# Substitutions in an antibody Fv against a Nitrosopumilus output domain-containing protein

The target was the Nitrosopumilus output domain-containing protein of *Candidatus* Nitrosarchaeum limnium.

Target sequence: MGNAVKIRYKLEGDKQYTTCIVTRVQYENFKILPIIKECEIIQRDVSITDEQIDVANQSLVEAIRKEGQD

Starting heavy (HC) and light (LC) chains, each numbered sequentially: VH: EVQLVESGGGLVQPGGSLRLSCAASGFTYRLLLDHWVRQATGKGLEWVSGILPNEYPAYPDSVKGRFTISRENAKNSLYLQMNSLRAGDTAVYYCARRTSGSPGSKRSRLVWGQGTTVTVSS VL: DIQMTQSPSTLSASVGDRVTITCRASQSIDSYLAWYQQKPGKAPKLLIYKGSNLKSGVPSRFSGSGSGTEFTLTISSLQPDDFATYYCKQYDFQLTFGQGTKVEIK

Backbone model:
């Protein structure tokens, strides 16, 4: 039984959703980024691997980088 | 206006330890990417640690296993625990923390502290 | 790791000169490159972000260009306040700085 979630989101300017499995903490981080225009849970109670955690972190860093001046 | 104040620098012998702190004022709480960057006298800027939005740390090989970054969001503070210090760790250490800026700003930016000096010498 | 190489390491110039500093990344960083100015005893100050965007409040004599692996900072007419050390920084992966370019009075 996992307590991670599958989410879908769009960055500003995206036409397609991106989906990924994220921890609860990562989901909260996606929700608060202004460049993330849509972010919602599409599946609950999933398991997450370390590789999936790393992918989600990279996605957050990418979004932060695109939003930031530097 | 966001201000960062580093503290905890000082003189320490090789093999010793120090804990650096970086307190922020004027920050809106953000789970973003924060960093420590150091600069030896007359040398360039060197990234020495970052902390990811889920509190996962990152380090270059030069400090991995010796330095530990952490964050205490309730106190709006970033930390660097430095162990097994070497002469090559002597530098000014800056915190660089990502903030959304002023109200109404849609772009984040790095805010730098004033630096705190670490000297590792016999 | 991405390596950033700046050239030159030191540059002697006179007020009024056109100054060009280059930064080369070991792999493509798209346009995720910033230029900073640093004076002794001070933290770095952002000049240019995302390769070519001038930060608010920075004089228009500063400009940036490039993408991918090669980037240029230009000061069109050097002023006394511009004698400083300049760093490029990538932010595509982990933060990596160039070694710096010291701009000195000739």
């Amino acid at each position: 039984m996992g307590n991670a979630v599958k989410i879908r989101y769009k960055l500003e300017g995206d036409k397609q959703y991106t989906t990924c499995i994220v921890t609860r903490v990562q989901y909260e981080n996606f929700k608060i980024l202004p460049i993330i225009k849509e972010c919602e849970i599409i599946q609950r109670d999933v398991s997450i691997t370390d590789e999936q955690i790393d992918v989600a972190n990279q996605s957050l860093v990418e979004a932060i980088r695109k939003e930031g001046q530097d | 206006e966001v201000q960062l104040v580093e503290s905890g620098g000082g003189l320490v012998q090789p093999g010793g330890s120090l804990r650096l702190s970086c307190a922020a004022s004027g920050f809106t709480y953000r789970l973003l990417l924060d960093h420590w960057v150091r600069q030896a006298t007359g040398k360039g800027l060197e990234w020495v640690s970052g902390i990811l939005p889920n509190e996962y740390p990152a380090y270059p090989d030069s400090v991995k296993g010796r330095f530990t970054i952490s964050r205490e969001n309730a106190k709006n503070s970033l930390y660097l625990q430095m162990n097994s210090l070497r002469a090559g760790d002597t530098a000014v250490y800056y915190c660089a923390r990502r903030t959304s800026g002023s109200p109404g700003s849609k772009r984040s930016r790095l805010v730098w502290g004033q630096g705190t000096t670490v000297t590792v010498s016999s | 790791d991405i390596q950033m190489t700046q050239s030159p390491s030191t540059l002697s110039a006179s007020v009024g000169d056109r100054v060009t500093i280059t930064c080369r990344a070991s792999q493509s960083i798209d346009s995720y490159l910033a230029w900073y100015q640093q004076k002794p005893g001070k933290a770095p100050k952002l000049l240019i972000y995302k390769g070519s965007n001038l930060k608010s409040g920075v004089p228009s004599r500063f400009s940036g260009s490039g993408s991918g692996t090669e980037f240029t900072l230009t000061i069109s007419s050097l002023q006394p306040d511009d004698f400083a050390t300049y760093y490029c920084k990538q932010y595509d992966f982990q933060l990596t700085f160039g070694q710096g370019t010291k701009v000195e009075i000739k």

Nothing was measured experimentally; all structures and effects on binding were computed predictions.

## Trial 1: HC leucine 52 to glutamate; LC aspartate 92 to glycine

Predicted binding was greatly reduced relative to the starting design, and the complex could not be modelled reliably. HC Leu52 had rested against target Asn57, whereas LC Asp92 had no stable contact. Partly burying a charge at HC 52 may have been costly.

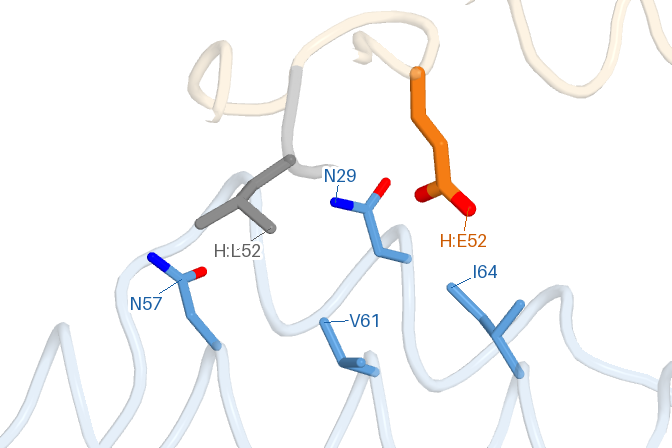
HC leucine 52 to glutamate is overlaid on the earlier pose, old side chain gray and new orange, with target Asn57 and its neighbours blue. These views use one predicted model apiece and draw its polar contacts as dashes; the description keeps to bonds found in a majority of the models.

## Trial 2: HC arginine 30 to valine, leucine 110 to lysine; LC tyrosine 32 to glutamine, lysine 89 to histidine

This variant was far inferior by the score and had no dependable placement. LC Tyr32 had lain against target Arg65 and Lys66, while LC Lys89 and the HC Leu110 backbone had hydrogen-bonded to target Asp70. Several supports for the target's C-terminal end were probably disturbed together.

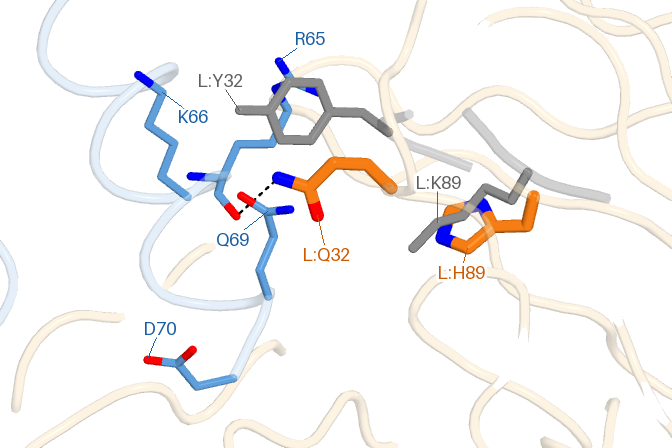
LC tyrosine 32 to glutamine and lysine 89 to histidine appear with target Arg65, Lys66 and Asp70.

## Trial 3: HC leucine 32 to methionine, proline 53 to tyrosine

Predicted binding was improved, and this variant became the current lead. HC Tyr53 lost proline's backbone hydrogen bond to target Asn29, but still packed against Asn29 and Leu60 and also reached Val25 and Gln26. HC Met32 exchanged target Ile64 for Asn29, Leu33 and Leu60, and HC Tyr56 gained target Ile53 and Asn57. Broader coverage of the helices plausibly helped, although neither substitution was isolated.

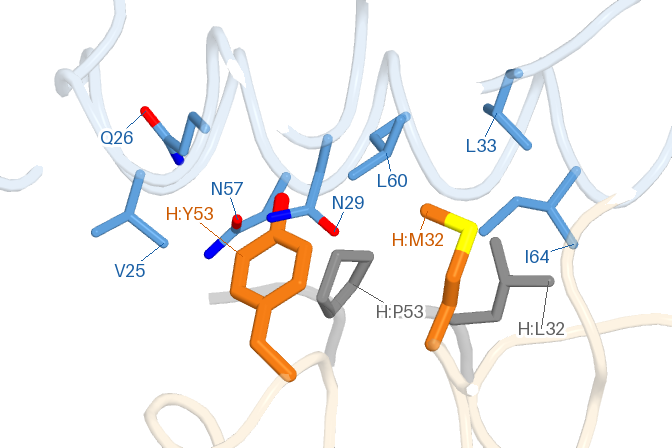
HC proline 53 to tyrosine and leucine 32 to methionine appear with target Val25, Asn29 and Leu60.

## Trial 4: HC lysine 106 to arginine; LC tyrosine 91 to lysine

Predicted binding was essentially unchanged, so the current lead stood. LC Lys91 preserved tyrosine's packing but hydrogen-bonded to the target backbone at Arg65 and Gly68 instead of Gln69, perhaps an even exchange. HC Lys106 had sat near the like-charged target Lys37; arginine only grazed target Pro34 and Glu67.

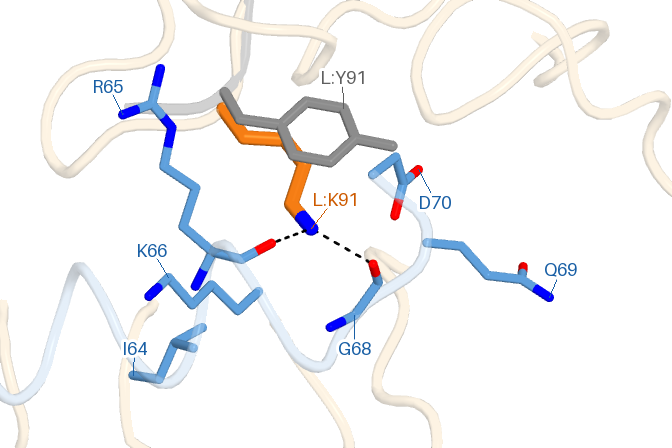
LC tyrosine 91 to lysine appears with target Arg65, Gly68 and Gln69.

## Trial 5: HC tyrosine 53 to glutamine, arginine 107 to aspartate; LC tyrosine 49 to leucine, tyrosine 91 to isoleucine

These substitutions sharply reduced predicted binding, leaving no credible pose. HC Arg107 and both LC tyrosines had packed around target Gln69. Shrinking them while removing the HC Tyr53 ring may have loosened both ends of the interface.

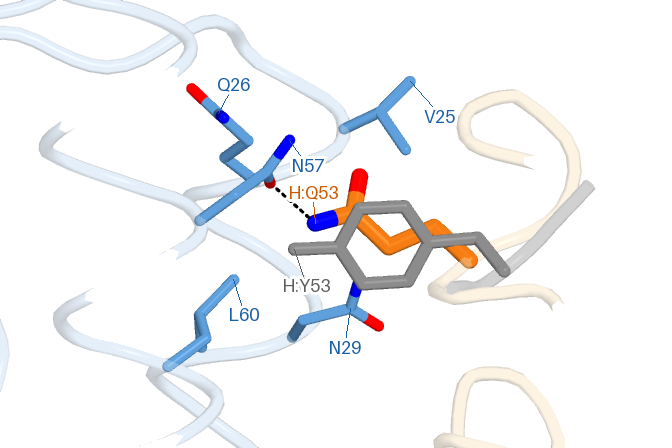
HC tyrosine 53 to glutamine appears with target Val25, Asn29 and Leu60.

## Trial 6: HC tyrosine 53 to asparagine, arginine 98 to tyrosine

By the score, the pair was far inferior, and its placement was uncertain. HC Arg98 had packed against target Ile64 and formed a salt bridge with Asp70, which neutral tyrosine could not reproduce. The small HC Asn53 presumably also covered less helical surface.

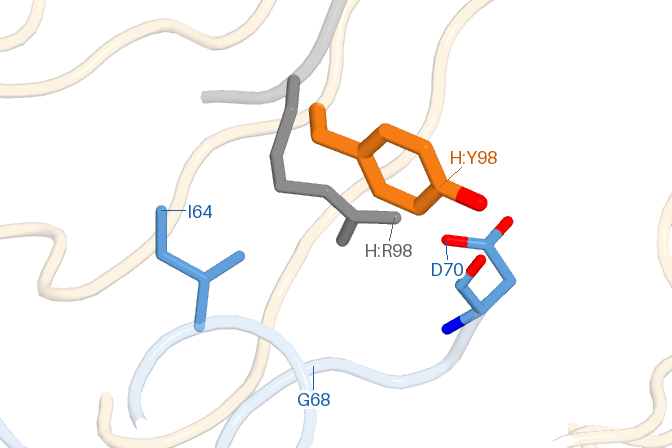
HC arginine 98 to tyrosine is overlaid on the earlier pose beside target Ile64 and Asp70.

## Trial 7: HC arginine 30 to isoleucine, tyrosine 53 to threonine, arginine 98 to tyrosine; LC tyrosine 91 to histidine

Predicted binding was greatly reduced, with no trustworthy complex. Isoleucine could not supply the hydrogen bond from HC Arg30 to target Asn29. Two packing tyrosines and the HC Arg98 charge also disappeared, so no single cause could be assigned.

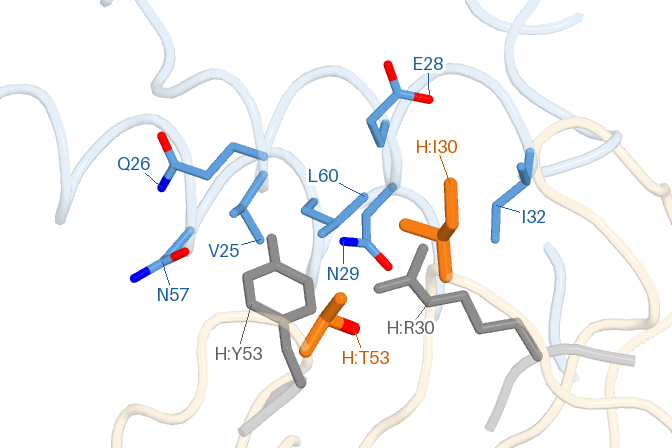
HC tyrosine 53 to threonine and arginine 30 to isoleucine are overlaid on the earlier pose near target Asn29 and Ile32.

## Trial 8: HC methionine 32 to leucine, serine 100 to valine, lysine 106 to arginine; LC tyrosine 91 to lysine

The combination was superior by the score and became the current lead. HC Val100 packed against target Ile32 and Leu33, where serine had only brushed Leu33. The restored HC Leu32 contacted target Asn29, Leu33 and Ile64. LC Lys91 hydrogen-bonded to the target backbone at Ile64, Arg65 and Glu67, where a helix end offered carbonyls suited to its amine. HC Arg106 remained near target Lys37.

Because the HC 106 and LC 91 substitutions had together been neutral in trial 4, the gain probably required HC Val100, HC Leu32 or both.

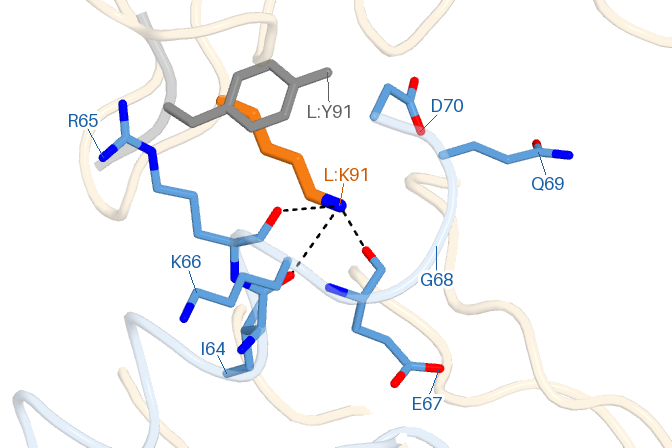
LC tyrosine 91 to lysine appears with target Ile64, Arg65 and Glu67.

## Trial 9: HC arginine 106 to serine, arginine 109 to asparagine, leucine 110 to alanine; LC tyrosine 49 to lysine

Predicted binding was markedly reduced. LC Lys49 merely skimmed target Gln69, against which tyrosine had packed. HC Ala110 still touched target Asp70 but lacked the backbone hydrogen bond, and HC Ser108 lost its backbone pairing with target Gln69, suggesting a looser hold on the tail.

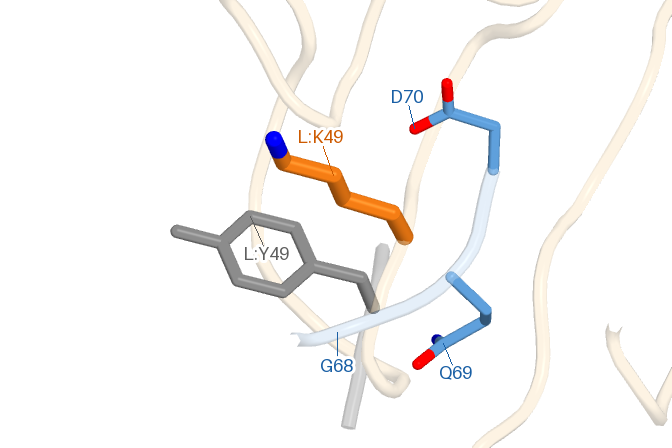
LC tyrosine 49 to lysine appears with target Gly68, Gln69 and Asp70.

## Trial 10: HC arginine 30 to threonine; LC aspartate 92 to glycine

The result was inferior to the current lead by the score. HC Thr30 lost arginine's packing against target Ile32, probably for lack of reach. LC Gly92 added only a glancing contact with target Arg65 and may have made its loop more flexible.

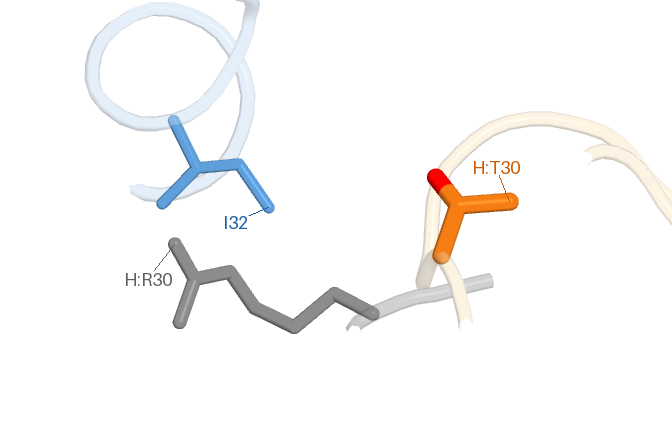
HC arginine 30 to threonine appears with target Ile32.

## Trial 11: HC tyrosine 53 to threonine; LC lysine 91 to isoleucine

Predicted binding was reduced. HC Thr53 scarcely reached target Val25 and Asn29, and lost tyrosine's contact with Leu60 and hydrogen bond to Asn57. LC Ile91 kept its packing and main-chain hydrogen bond, but its hydrocarbon side chain could not bond to the target backbone. Either loss could have contributed.

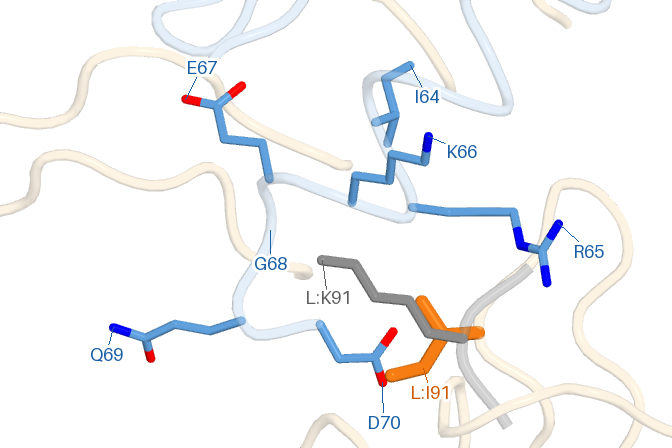
LC lysine 91 to isoleucine appears with target Ile64, Arg65 and Glu67.

## Trial 12: HC tyrosine 56 to glutamine, serine 105 to proline

This pair proved far inferior by the score. HC Gln56 traded packing against target Ile53 and Asn57 for a hydrogen bond to Asn57. HC Pro105 lost serine's faint contact with target Pro34 and may have reshaped its loop, since HC Val100 also left target Ile32.

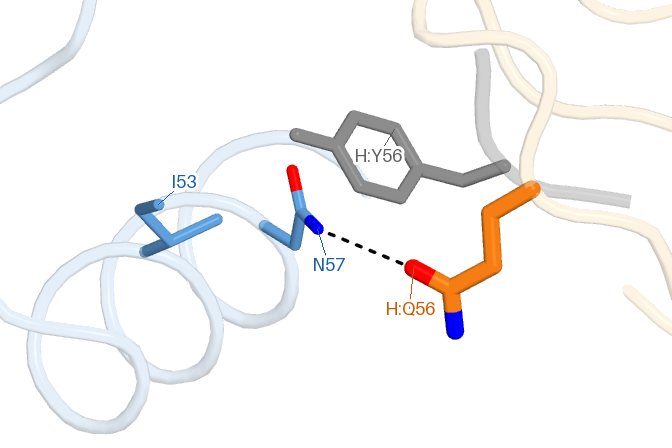
HC tyrosine 56 to glutamine appears with target Ile53 and Asn57.

## Trial 13: HC leucine 32 to phenylalanine, tyrosine 53 to phenylalanine, arginine 109 to tryptophan; LC tyrosine 32 to asparagine

Predicted binding was greatly reduced, and the antibody moved on the target. HC Phe32 and LC Asn32 lost their predecessors' helix contacts, while HC Phe53 met target Asn29 and Ile32, and HC Trp109 met target Gln69. The added bulk may have forced a poorer fit.

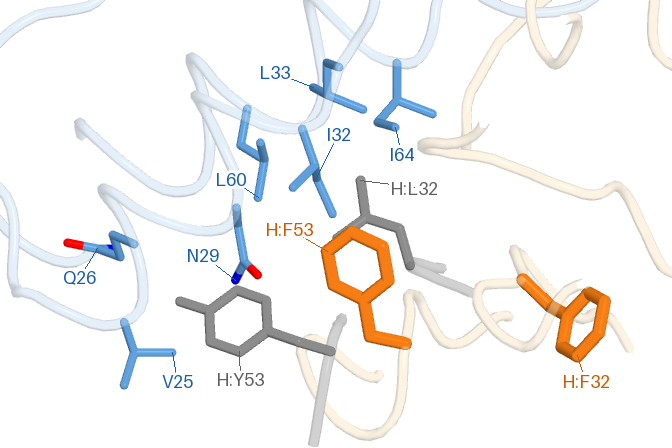
HC tyrosine 53 to phenylalanine and leucine 32 to phenylalanine appear with target Asn29, Ile32 and Ile64.

## Trial 14: LC tyrosine 32 to arginine, tyrosine 49 to phenylalanine

The variant was far inferior by the score. LC Phe49 preserved packing against target Gln69, but LC Arg32 replaced an aromatic contact with a positive charge beside target Arg65, making repulsion the likelier cause. LC Lys50 and LC Lys91 also lost hydrogen bonding to the target.

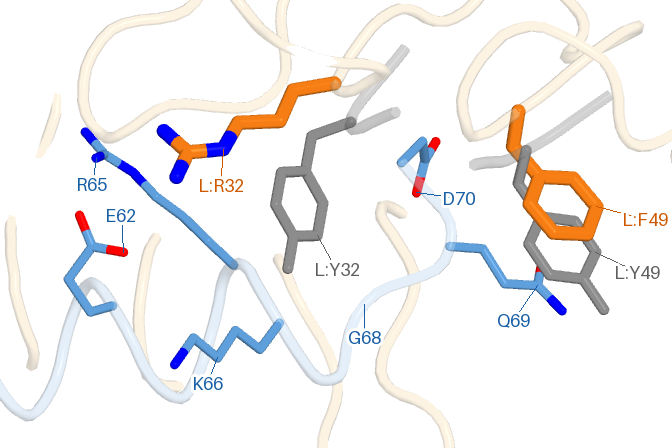
LC tyrosine 32 to arginine and tyrosine 49 to phenylalanine appear with target Arg65, Lys66 and Gln69.

## Trial 15: HC glutamate 55 to threonine; LC serine 31 to lysine

Predicted binding was improved, and both substitutions entered the current lead. HC 55 exchanged a marginal contact with target Val25 for one with Asn57, and LC 31 had no persistent contact before or after. The contacts did not explain the gain.

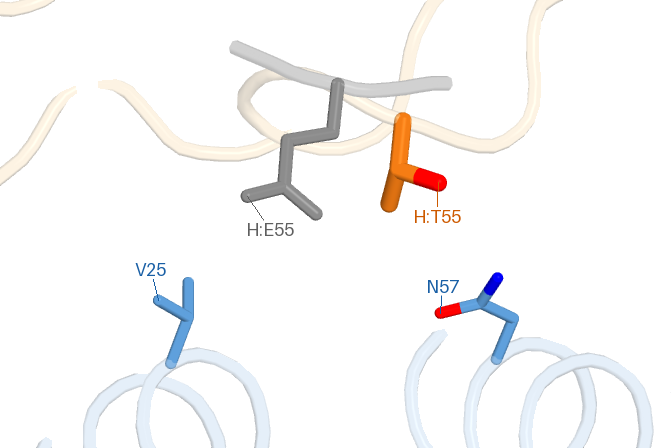
HC glutamate 55 to threonine appears with target Val25 and Asn57.

## Trial 16: HC leucine 33 to methionine, tyrosine 56 to arginine, arginine 106 to alanine; LC isoleucine 29 to valine

With predicted binding effectively unchanged, these substitutions were not retained. HC Met33 and HC Arg56 maintained packing against target Ile64 and Asn57, respectively, and LC Val29 stayed peripheral. HC Ala106 removed a like charge near target Lys37 but lost contact with Pro34, effects that possibly cancelled.

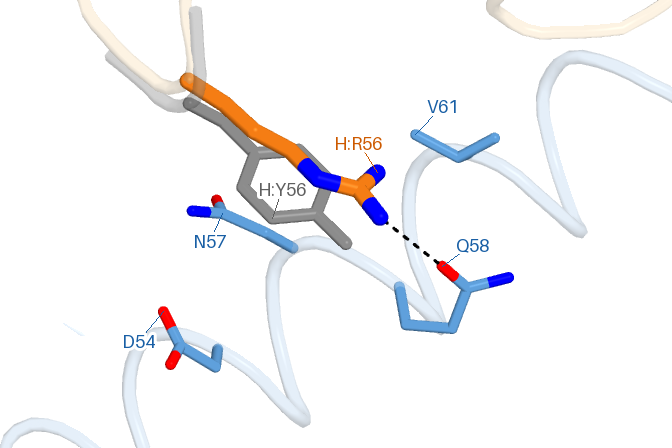
HC tyrosine 56 to arginine appears with target Asp54 and Asn57.

## Trial 17: HC leucine 52 to phenylalanine; LC lysine 89 to arginine, lysine 91 to valine, aspartate 92 to threonine

Predicted binding was severely reduced, and no reliable pose emerged. Valine could not reproduce the side-chain hydrogen bonds of LC Lys91 to the target backbone. The larger HC Phe52 and LC Arg89 may also have crowded target Leu60 and Asp70, respectively.

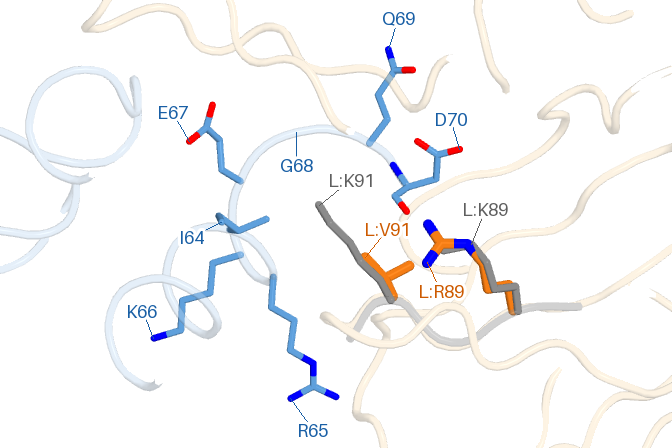
LC lysine 91 to valine and lysine 89 to arginine are overlaid on the earlier pose beside target Arg65 and Asp70.

## Trial 18: HC tyrosine 56 to phenylalanine, arginine 98 to tyrosine

By the score, this design was far inferior to the current lead. HC Phe56 kept target Asn57 and added Ile53, whereas HC Tyr98 lost arginine's packing against target Ile64 and hydrogen bond to Asp70. HC Tyr98 was the likelier cause, consistent with trials 6 and 7, although it was never tested alone.

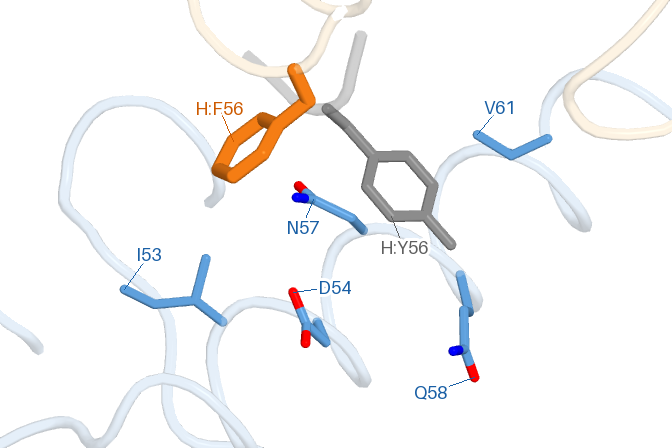
HC tyrosine 56 to phenylalanine appears with target Ile53 and Asn57.

## The final design and the target's preferences

The best design came from trial 15 and was far superior to the start by the score. It carried HC proline 53 to tyrosine, glutamate 55 to threonine, serine 100 to valine and lysine 106 to arginine, with LC serine 31 to lysine and tyrosine 91 to lysine.

Final sequence: VH: EVQLVESGGGLVQPGGSLRLSCAASGFTYRLLLDHWVRQATGKGLEWVSGILYNTYPAYPDSVKGRFTISRENAKNSLYLQMNSLRAGDTAVYYCARRTVGSPGSRRSRLVWGQGTTVTVSS VL: DIQMTQSPSTLSASVGDRVTITCRASQSIDKYLAWYQQKPGKAPKLLIYKGSNLKSGVPSRFSGSGSGTEFTLTISSLQPDDFATYYCKQKDFQLTFGQGTKVEIK

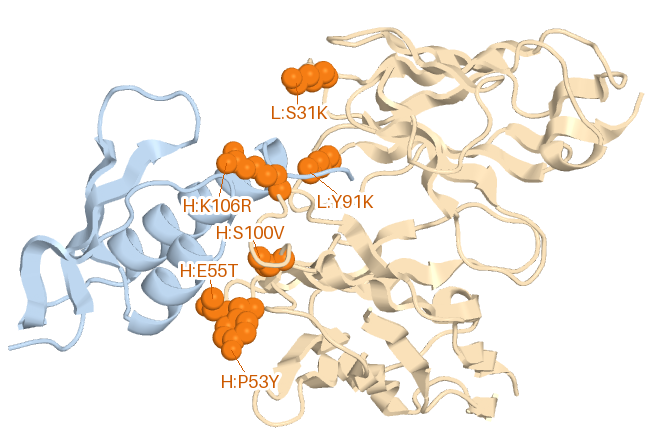
The final complex shows the target pale blue, the binder pale orange and side chains differing from the start as orange spheres.

Along the target's helices, the predictions favored aliphatic side chains at HC 32, 33, 52 and 100, tyrosine at HC 53, a long arginine at HC 30, and a large residue at HC 56 against target Asn57.

At the target's C-terminal end, they favored cationic hydrogen-bond donors: HC Arg98 and LC Lys89 at target Asp70, and LC Lys91 along the preceding backbone, where tyrosine also served. LC Tyr32, Tyr36 and Tyr49 supplied aromatic packing, while the backbones of HC Ser108 and Leu110 held the tail.

Although substitutions were always tested in groups, the predictions argued against positive charge at LC 32, glutamate at HC 52, small polar residues at HC 53, aromatic bulk at HC 32, 52 or 98, and proline at HC 105.